# Reading a minibinder interface, one mutant at a time

Target, a SUKH-3 domain-containing protein from Pseudonocardia: MIDREQATSIAASWAAPRGGVEVEIGLREFDQGWVAWPKPAQVGLGAARVVIDKETGELSQWPSIPVSTIIAQYPDRLAAQLRFPPMALRSLHRAGWKSGRRVPGAVDAWMAAHTDDLRLVPFSATARQVLEEFGGLTLDQLDESGTPLPGHRSLLFPHPACGPLTRAYLGFTEETGIPLFPVGTHGEGPSEVAVAPDGRTFLFHPTGEYHLGDTFDEALITLTTDRPALPLDPEGSVDLHRR

Starting minibinder, 94 residues: MDFELLSEQDFDITAPDDDGNEVNYDRVYIFKVNLGDDDDDYIYAALFTKKDDEDDAAIQVYKITDDDDDDEDIDDDEVAEEAKDAFLEVVRSR

Modelled complex:
Amino acid sequence: MIDREQATSIAASWAAPRGGVEVEIGLREFDQGWVAWPKPAQVGLGAARVVIDKETGELSQWPSIPVSTIIAQYPDRLAAQLRFPPMALRSLHRAGWKSGRRVPGAVDAWMAAHTDDLRLVPFSATARQVLEEFGGLTLDQLDESGTPLPGHRSLLFPHPACGPLTRAYLGFTEETGIPLFPVGTHGEGPSEVAVAPDGRTFLFHPTGEYHLGDTFDEALITLTTDRPALPLDPEGSVDLHRR
Amino acid sequence: MDFELLSEQDFDITAPDDDGNEVNYDRVYIFKVNLGDDDDDYIYAALFTKKDDEDDAAIQVYKITDDDDDDEDIDDDEVAEEAKDAFLEVVRSR
């Protein structure tokens, strides 16, 4: 683990401009690392602060916001960055998602309100985890300026803007034996996004049937970025040899 | 009051607003203010996000110091409001 002496050395090296002028360093310890900043703030460094990870010694650069805010956000930001690429994170963050999000009460209420539509559908642990983390979000594919692209909106259940469940996935389940649970909609027209117990995720849309990802995280990337959805064959089979 | 924008960057951060509600900001600006009757410059960070259905914005402003001082509030409401107004004017022009 990186100790104070090592953290001071790393921070001094980071803050020193080419030419070797020494800069006084502020340093604050927290559970996962060290926050370091130059004194006075260096506009040439973007007025930045850095976190030095205790386990890896890696630096991450932060704006000059309060140290307590940096400390509070660091573990979740690291986890989110390992999980999703930048454009997907931008969409998720804009929608109100952050690492650790859970909405189990909304999921329970939605399940209770839709008992007739859902009682014959196996409610997997995977589906519950997906709904509890992402339920209620409006996810858009964004352009580089952060503007939602028309026609690329996903609504994740439970969502107040969703219409009635279509149950479009049921024919696929009957043909393939793959149990699916509905988790949202995508695009224009009646559609359903549905997830299997193993995390495979599919879109059932008037234009066809699509594989979105082998995990729901991959499906979110497909729904929020320009990563293409893969059309399913007429029999709807998806296997490892085709991925 | 003199206002100078020092930097801007896309940066996702969650922080509570004045009512304690969590807000997801997506840009950070660093700016400098001179208060006129004071020889000192003050450096601030502004967390910013545009509200979805409006031209309005959510912002949260922090004073930057050389020490590990948490959010040193601007006790002078006139400066805070004028700084926020000037900042928003600059953002609208971009």

The target's site spans a nonpolar stretch around W62, P63, I65 and P66, the helical residues Q73, R77, H93 and R94, and a patch including R28, W37, K39 and R49. All structures and binding effects here come from computation, and none has been checked by experiment.

Substitutions are always in the binder. Each mutant is compared with the baseline, the best design so far.

## 1. Q9F

Q9, in binder strand 1, grazes target P63. Does Q9F disrupt association with the target?

Prediction: No, association is essentially unaffected. The phenylalanine rests on P63, but this extra nonpolar contact apparently adds little. The baseline stays.

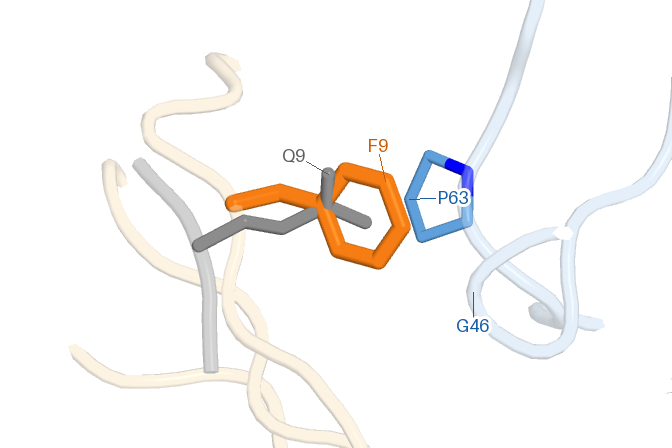
Q9F near target G46 and P63, with the old side chain gray, the new one orange and target residues blue. Throughout, dashed lines are the polar contacts of just the one model drawn; only those that persist from model to model count as bonds in the text.

## 2. F11R, A45E, D52W

Binder loop residue F11 lies against target W62, P63 and R77. A45, in strand 4, skims target S64, and loop residue D52 forms a salt bridge with target R94. Do these substitutions damage the interface?

Prediction: Yes, binding likely suffers. The binder shifts, R11 hydrogen-bonds to the target's G44 backbone, E45 bonds to S64, and W52 finds no lasting partner. The new bonds may not repay the lost aromatic packing and salt bridge.

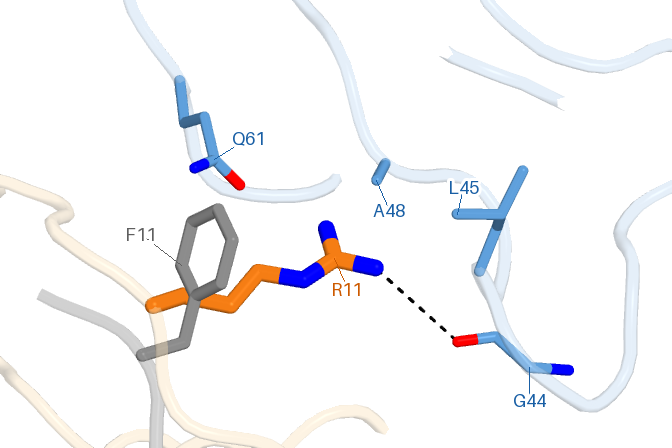
F11R near target G44, L45 and Q61, with the old binder overlaid on the new pose.

## 3. N24H

N24, in binder strand 3, hydrogen-bonds to the backbone of target H93. Is the N24H mutant a tighter or looser binder?

Prediction: Neither; affinity roughly matches the baseline. Histidine packs against H93, perhaps making up for the lost bond.

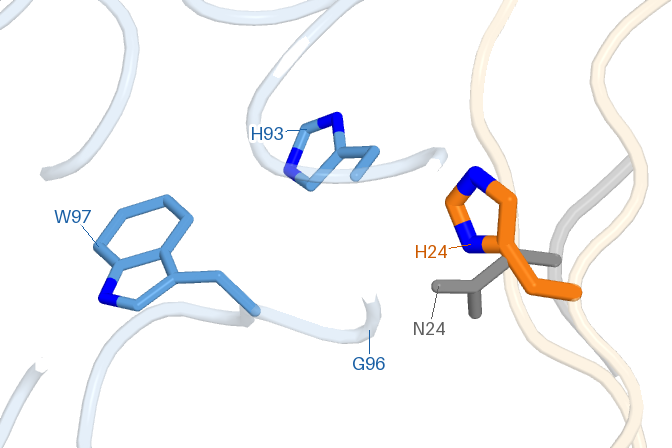
N24H near target H93, G96 and W97.

## 4. A45Q

Binder A45 only brushes target S64. Should A45Q go forward into affinity maturation?

Prediction: No; it seems to undermine binding. Glutamine meets target P63 and S64 and bonds to the S64 backbone. These added contacts do not explain the decline, though fitting a larger polar group here may be costly.

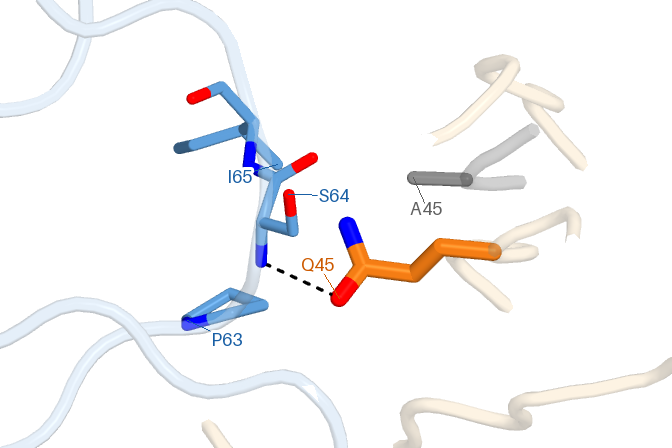
A45Q near target P63, S64 and I65.

## 5. E22W, D66E

E22, in binder strand 3, grazes target K98. Loop residue D66 makes a backbone hydrogen bond with target W37 and touches K39 and P40. Does this pair disrupt association?

Prediction: Yes, association is weakened. W22 still hardly reaches K98, and E66 keeps only P40. The lost loop contacts could matter, as could the tryptophan.

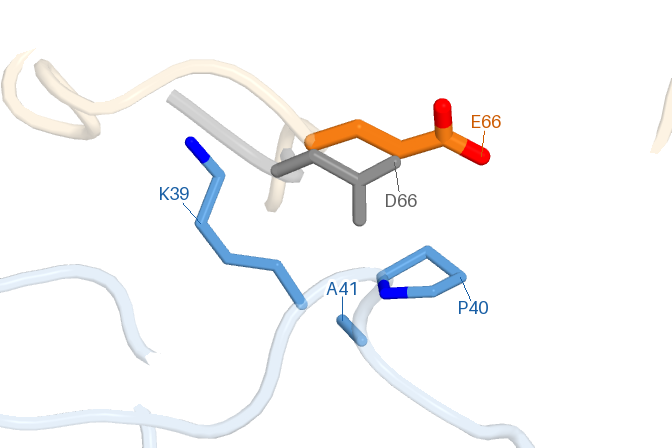
D66E near target K39, P40 and A41.

## 6. F11L, Y25I

Binder F11 sits against target W62, P63 and R77, while Y25, in strand 3, has no stable partner. Is the interface harmed by these substitutions?

Prediction: Yes, binding likely suffers severely. No reliable bound arrangement emerges. Leucine may be a poor stand-in for the broad ring of F11, but Y25I could also contribute.

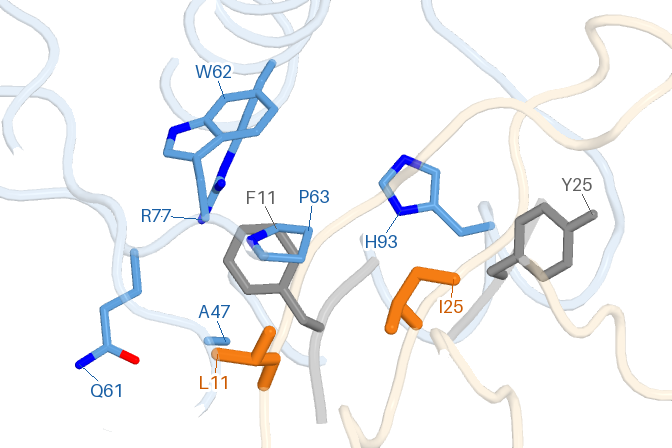
F11L and Y25I, with target W62, P63, R77 and H93.

## 7. D10L, I64A, D67S

D10, in binder strand 1, skims target R90. In a binder loop, I64 touches target S64 and D67 pairs with target K39. Does this mutant bind more tightly or more loosely?

Prediction: Neither; affinity is about the same. L10 leans on R90, A64 still meets S64, and S67 gives up the salt bridge. That bridge appears dispensable, unless another change compensates.

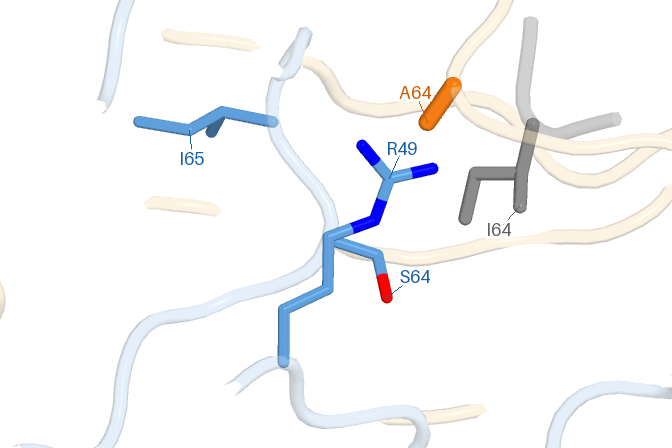
I64A near target R49, S64 and I65.

## 8. D12E, D68N

Binder loop residue D12 touches target H93 and makes a backbone hydrogen bond with R77. Loop residue D68 lies against target W37 and V67. Should this pair go forward?

Prediction: Yes; it seems to boost binding, and this mutant becomes the baseline. E12 preserves the old contacts, while N68 keeps W37 and hydrogen-bonds to target R49. Binder N24 also gains a bond to the target's W97 backbone. A neutral amide may sit more comfortably beside W37, although neither substitution is tested alone.

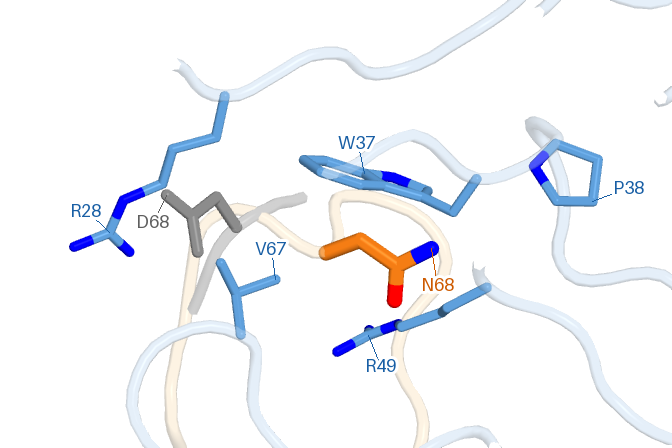
D68N near target R28, W37, R49 and V67.

## 9. Y62F

Y62, in binder strand 5, rests on target P66. Does Y62F interfere with association?

Prediction: No, association is essentially unchanged. Phenylalanine keeps the contact, suggesting that the ring suffices without its hydroxyl. The baseline retains tyrosine.

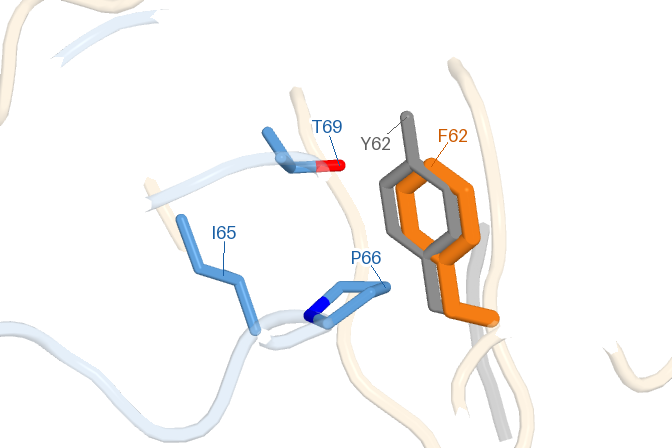
Y62F near target I65, P66 and T69.

## 10. A15T, N24Y, D66W

A15, in binder strand 2, has no regular target contact. N24 bonds to the backbone of target H93 and W97, and D66 now just brushes target P40 and A41. Do these substitutions damage the interface?

Prediction: Yes, binding likely weakens. The binder moves, with Y24 against target H93 and R94, W66 against A41, and T15 still unengaged. Packing by large rings may not replace the lost hydrogen bonds, including that of binder N68 to target R49.

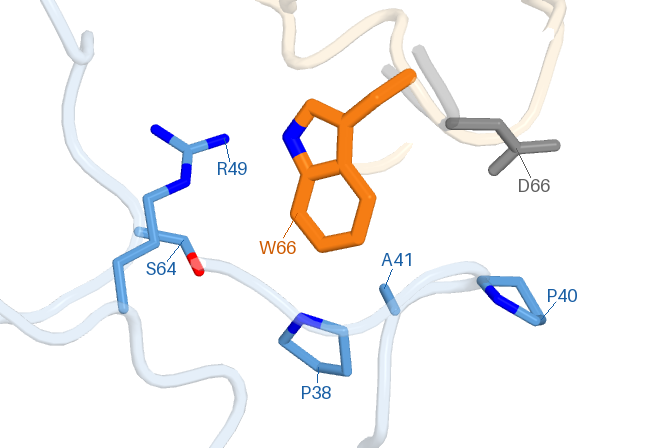
D66W near target P38, P40 and A41.

## 11. N24L, D71L

Binder N24 bonds to the target backbone at H93 and W97, and loop residue D71 touches target S68. Is the double leucine mutant tighter or looser?

Prediction: Much looser. In a shifted pose, L24 touches H93 but cannot make the amide's bonds. L71 settles on target P66, and binder Y62 loses its place there. Either change could be responsible.

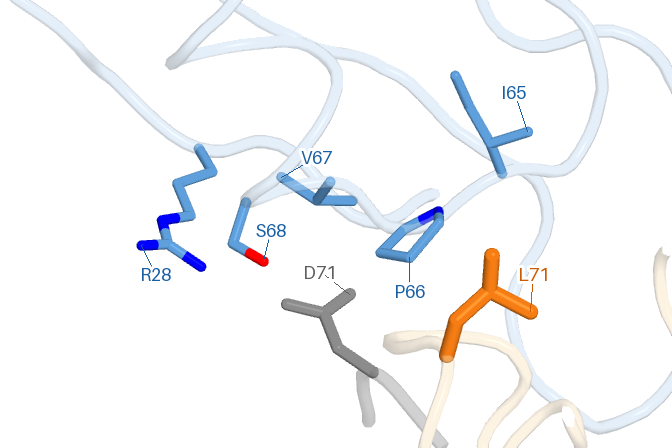
D71L near target P66, V67 and S68.

## 12. D10E, F11V, N68V

Binder D10 now forms a salt bridge with target R90, and F11 packs against target W62, P63 and R77. N68 touches target W37 and bonds to R49. Should these substitutions advance?

Prediction: No; they seem to undermine binding badly. The binder shifts and E10 keeps its bridge, but V11 reaches only P63 and V68 only W37. The short valines probably leave too much of the site unengaged.

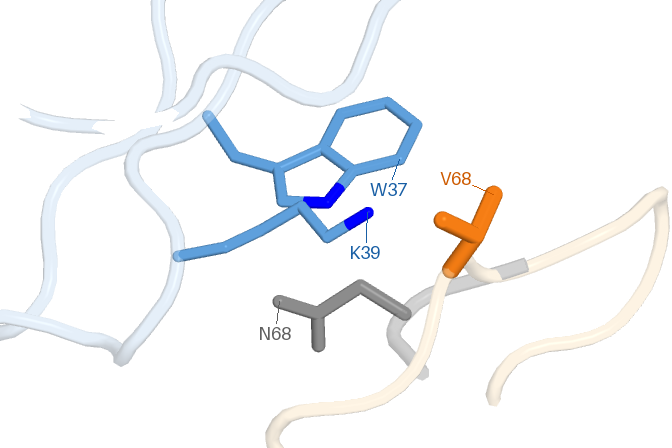
N68V near target W37 and K39, with the old binder overlaid on the new pose.

## 13. A45D, D66Q

Binder A45 skims target S64 and I65, and D66 skims target P40 and A41. Does this pair disrupt association?

Prediction: Yes, association is strongly disrupted. D45 meets target P63 and bonds to the S64 backbone, while Q66 touches P40. Binder N24 and N68 lose their bonds to target W97 and R49. Given mutant 4, position 45 is the likelier cause, since shielding a carboxylate from water is costly.

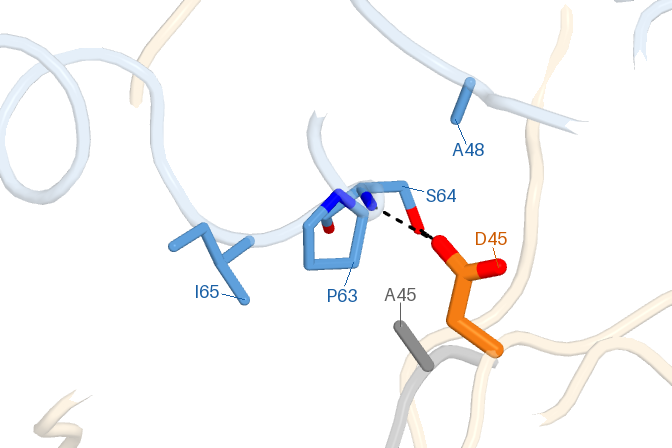
A45D near target P63, S64 and I65.

## 14. F11Q, N68D, D69L

Binder F11 contacts target W62, P63 and R77, N68 engages target W37 and R49, and loop residue D69 grazes target R28 and W37. Is the interface damaged by this trio?

Prediction: Yes, binding likely drops sharply. D68 gains a salt bridge with R28, and L69 lies against R49. Q11 keeps P63 and bonds to the target's Q61 backbone, but abandons W62 and R77. Losing the aromatic ring plausibly outweighs the gains.

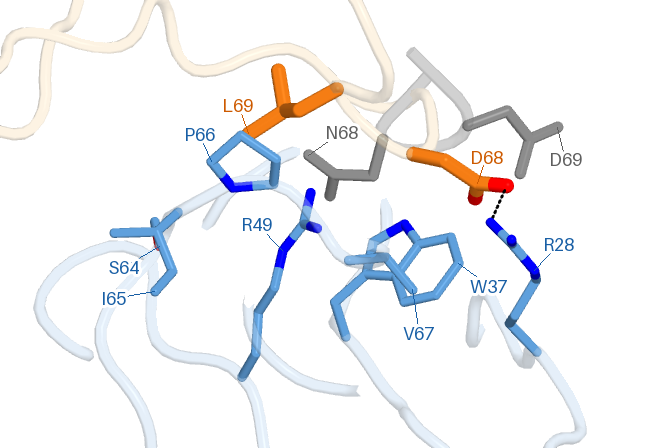
N68D and D69L near target R28, W37, R49 and V67.

## 15. I64P

Binder loop residue I64 rests against target S64. Is the I64P mutant a tighter or looser binder?

Prediction: Tighter, so it becomes the baseline. Proline has no consistent target contact, but the binder repositions. Its L6, Q9 and K32 now meet target G46, P63 and L45, respectively, while N68 releases target R49. Proline restricts the backbone and may hold the loop in a more suitable shape.

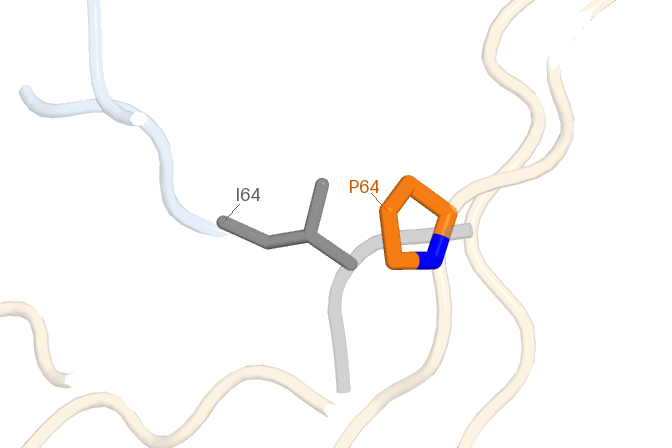
I64P, with the old binder overlaid on the new pose and no target residue close enough to draw.

## 16. N24Q, Y25F, Y42F

Binder N24 bonds to target H93 and W97 and touches G96. Y25 now makes a backbone bond with H93, and Y42, in strand 4, brushes target L45. Should these substitutions go forward?

Prediction: No; they seem to weaken binding. Q24 merely touches H93, and neither phenylalanine holds a target contact. Glutamine's extra methylene may misplace the amide, though the missing hydroxyls could matter too.

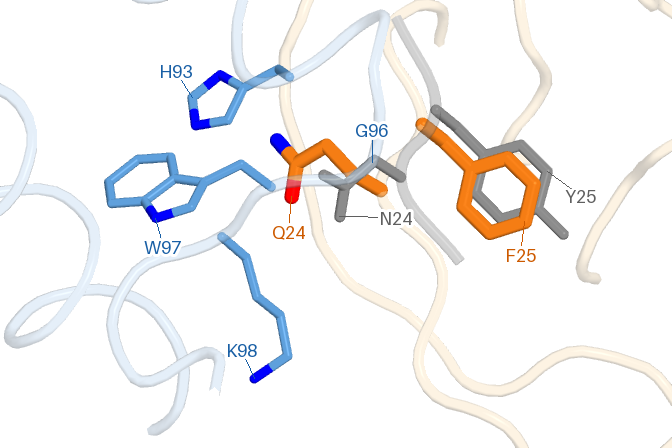
N24Q and Y25F near target H93, G96 and W97.

## 17. E12P, Y44N, D66Q

Binder E12 engages target R77 and H93. Y44, in strand 4, lies against target L45, and D66 makes a backbone bond with target K39. Does this trio disrupt association?

Prediction: No, association is promoted, giving a new baseline. P12 preserves both contacts, N44 only grazes L45, Q66 meets target P40, and binder T65 reaches target W37. Proline may stiffen the loop beside F11, and removing acidic residues may ease repulsion within the binder. No single substitution can be credited.

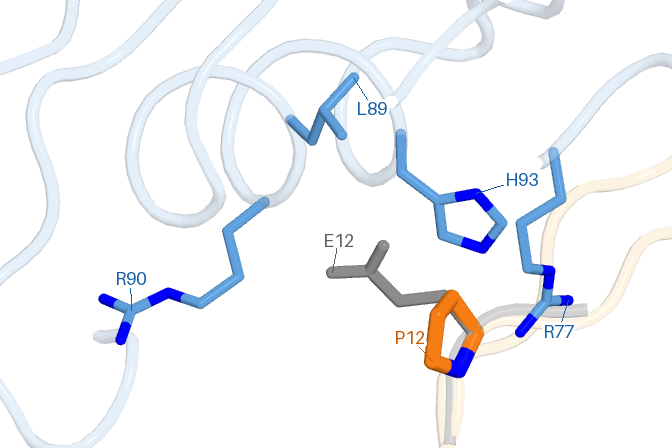
E12P near target R77, R90 and H93.

## 18. V28W, D70W

V28, in binder strand 3, rests on target P63, and loop residue D70 forms a salt bridge with target R28. Do these tryptophans damage the interface?

Prediction: Yes, binding likely suffers greatly. W28 stays on P63, while W70 trades the bridge for target S64, I65 and P66. The binder shifts and P12 loses its bond to target R77, suggesting that the added bulk pushes it out of register.

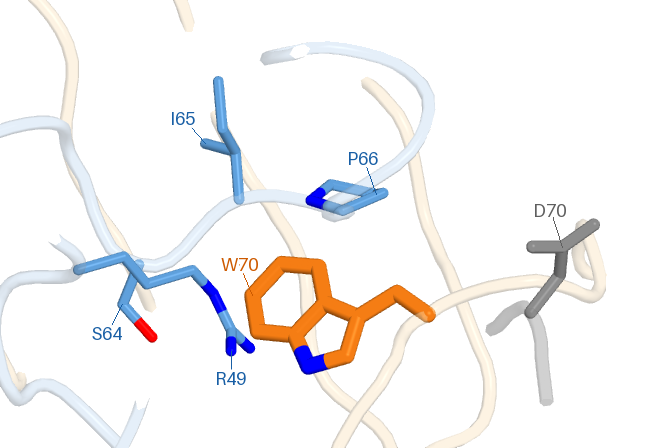
D70W near target S64, I65 and P66, with the old binder overlaid on the new pose.

## The resulting design

Mutant 17 is the best overall. It carries D12P, Y44N, I64P, D66Q and D68N and is predicted to bind far better than the start, with a confidently modelled interface.

Final sequence: MDFELLSEQDFPITAPDDDGNEVNYDRVYIFKVNLGDDDDDYINAALFTKKDDEDDAAIQVYKPTQDNDDDEDIDDDEVAEEAKDAFLEVVRSR

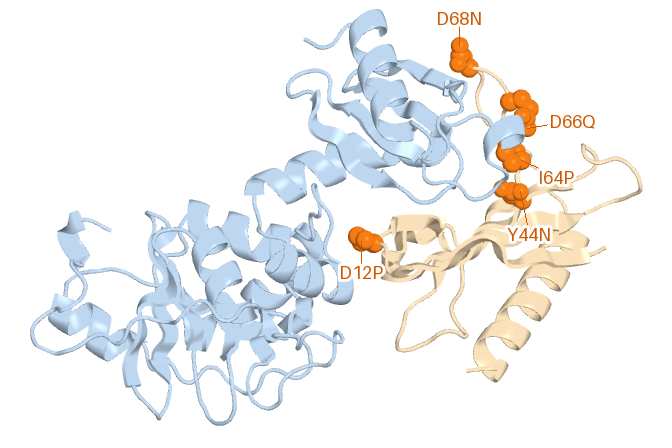
The final complex, with the target pale blue, the binder pale orange and side chains that differ from the start as orange spheres.

## What this target wants

The predictions favor phenylalanine at binder position 11, against target W62, P63 and R77. Every mutant replacing it fares worse, although each has other changes. Along the same stretch, they favor retaining V28 on target P63 and an aromatic ring at binder 62 on target P66.

Among polar contacts, they favor asparagine at binder 24 for the target's H93 and W97 backbone, with histidine tolerated in the starting design. Binder N68 ends up bonded to the target's L27 backbone, and binder D52, D70 and D71 pair with target R94, R28 and R49. These residues look worth keeping, though their individual contributions are unresolved.

Loop shape also appears important: proline is favored at binder 64 and belongs to a favorable combination at 12. The predictions argue against larger polar or acidic replacements for binder A45, and against swapping those aspartates for bulky nonpolar residues simply to add contact.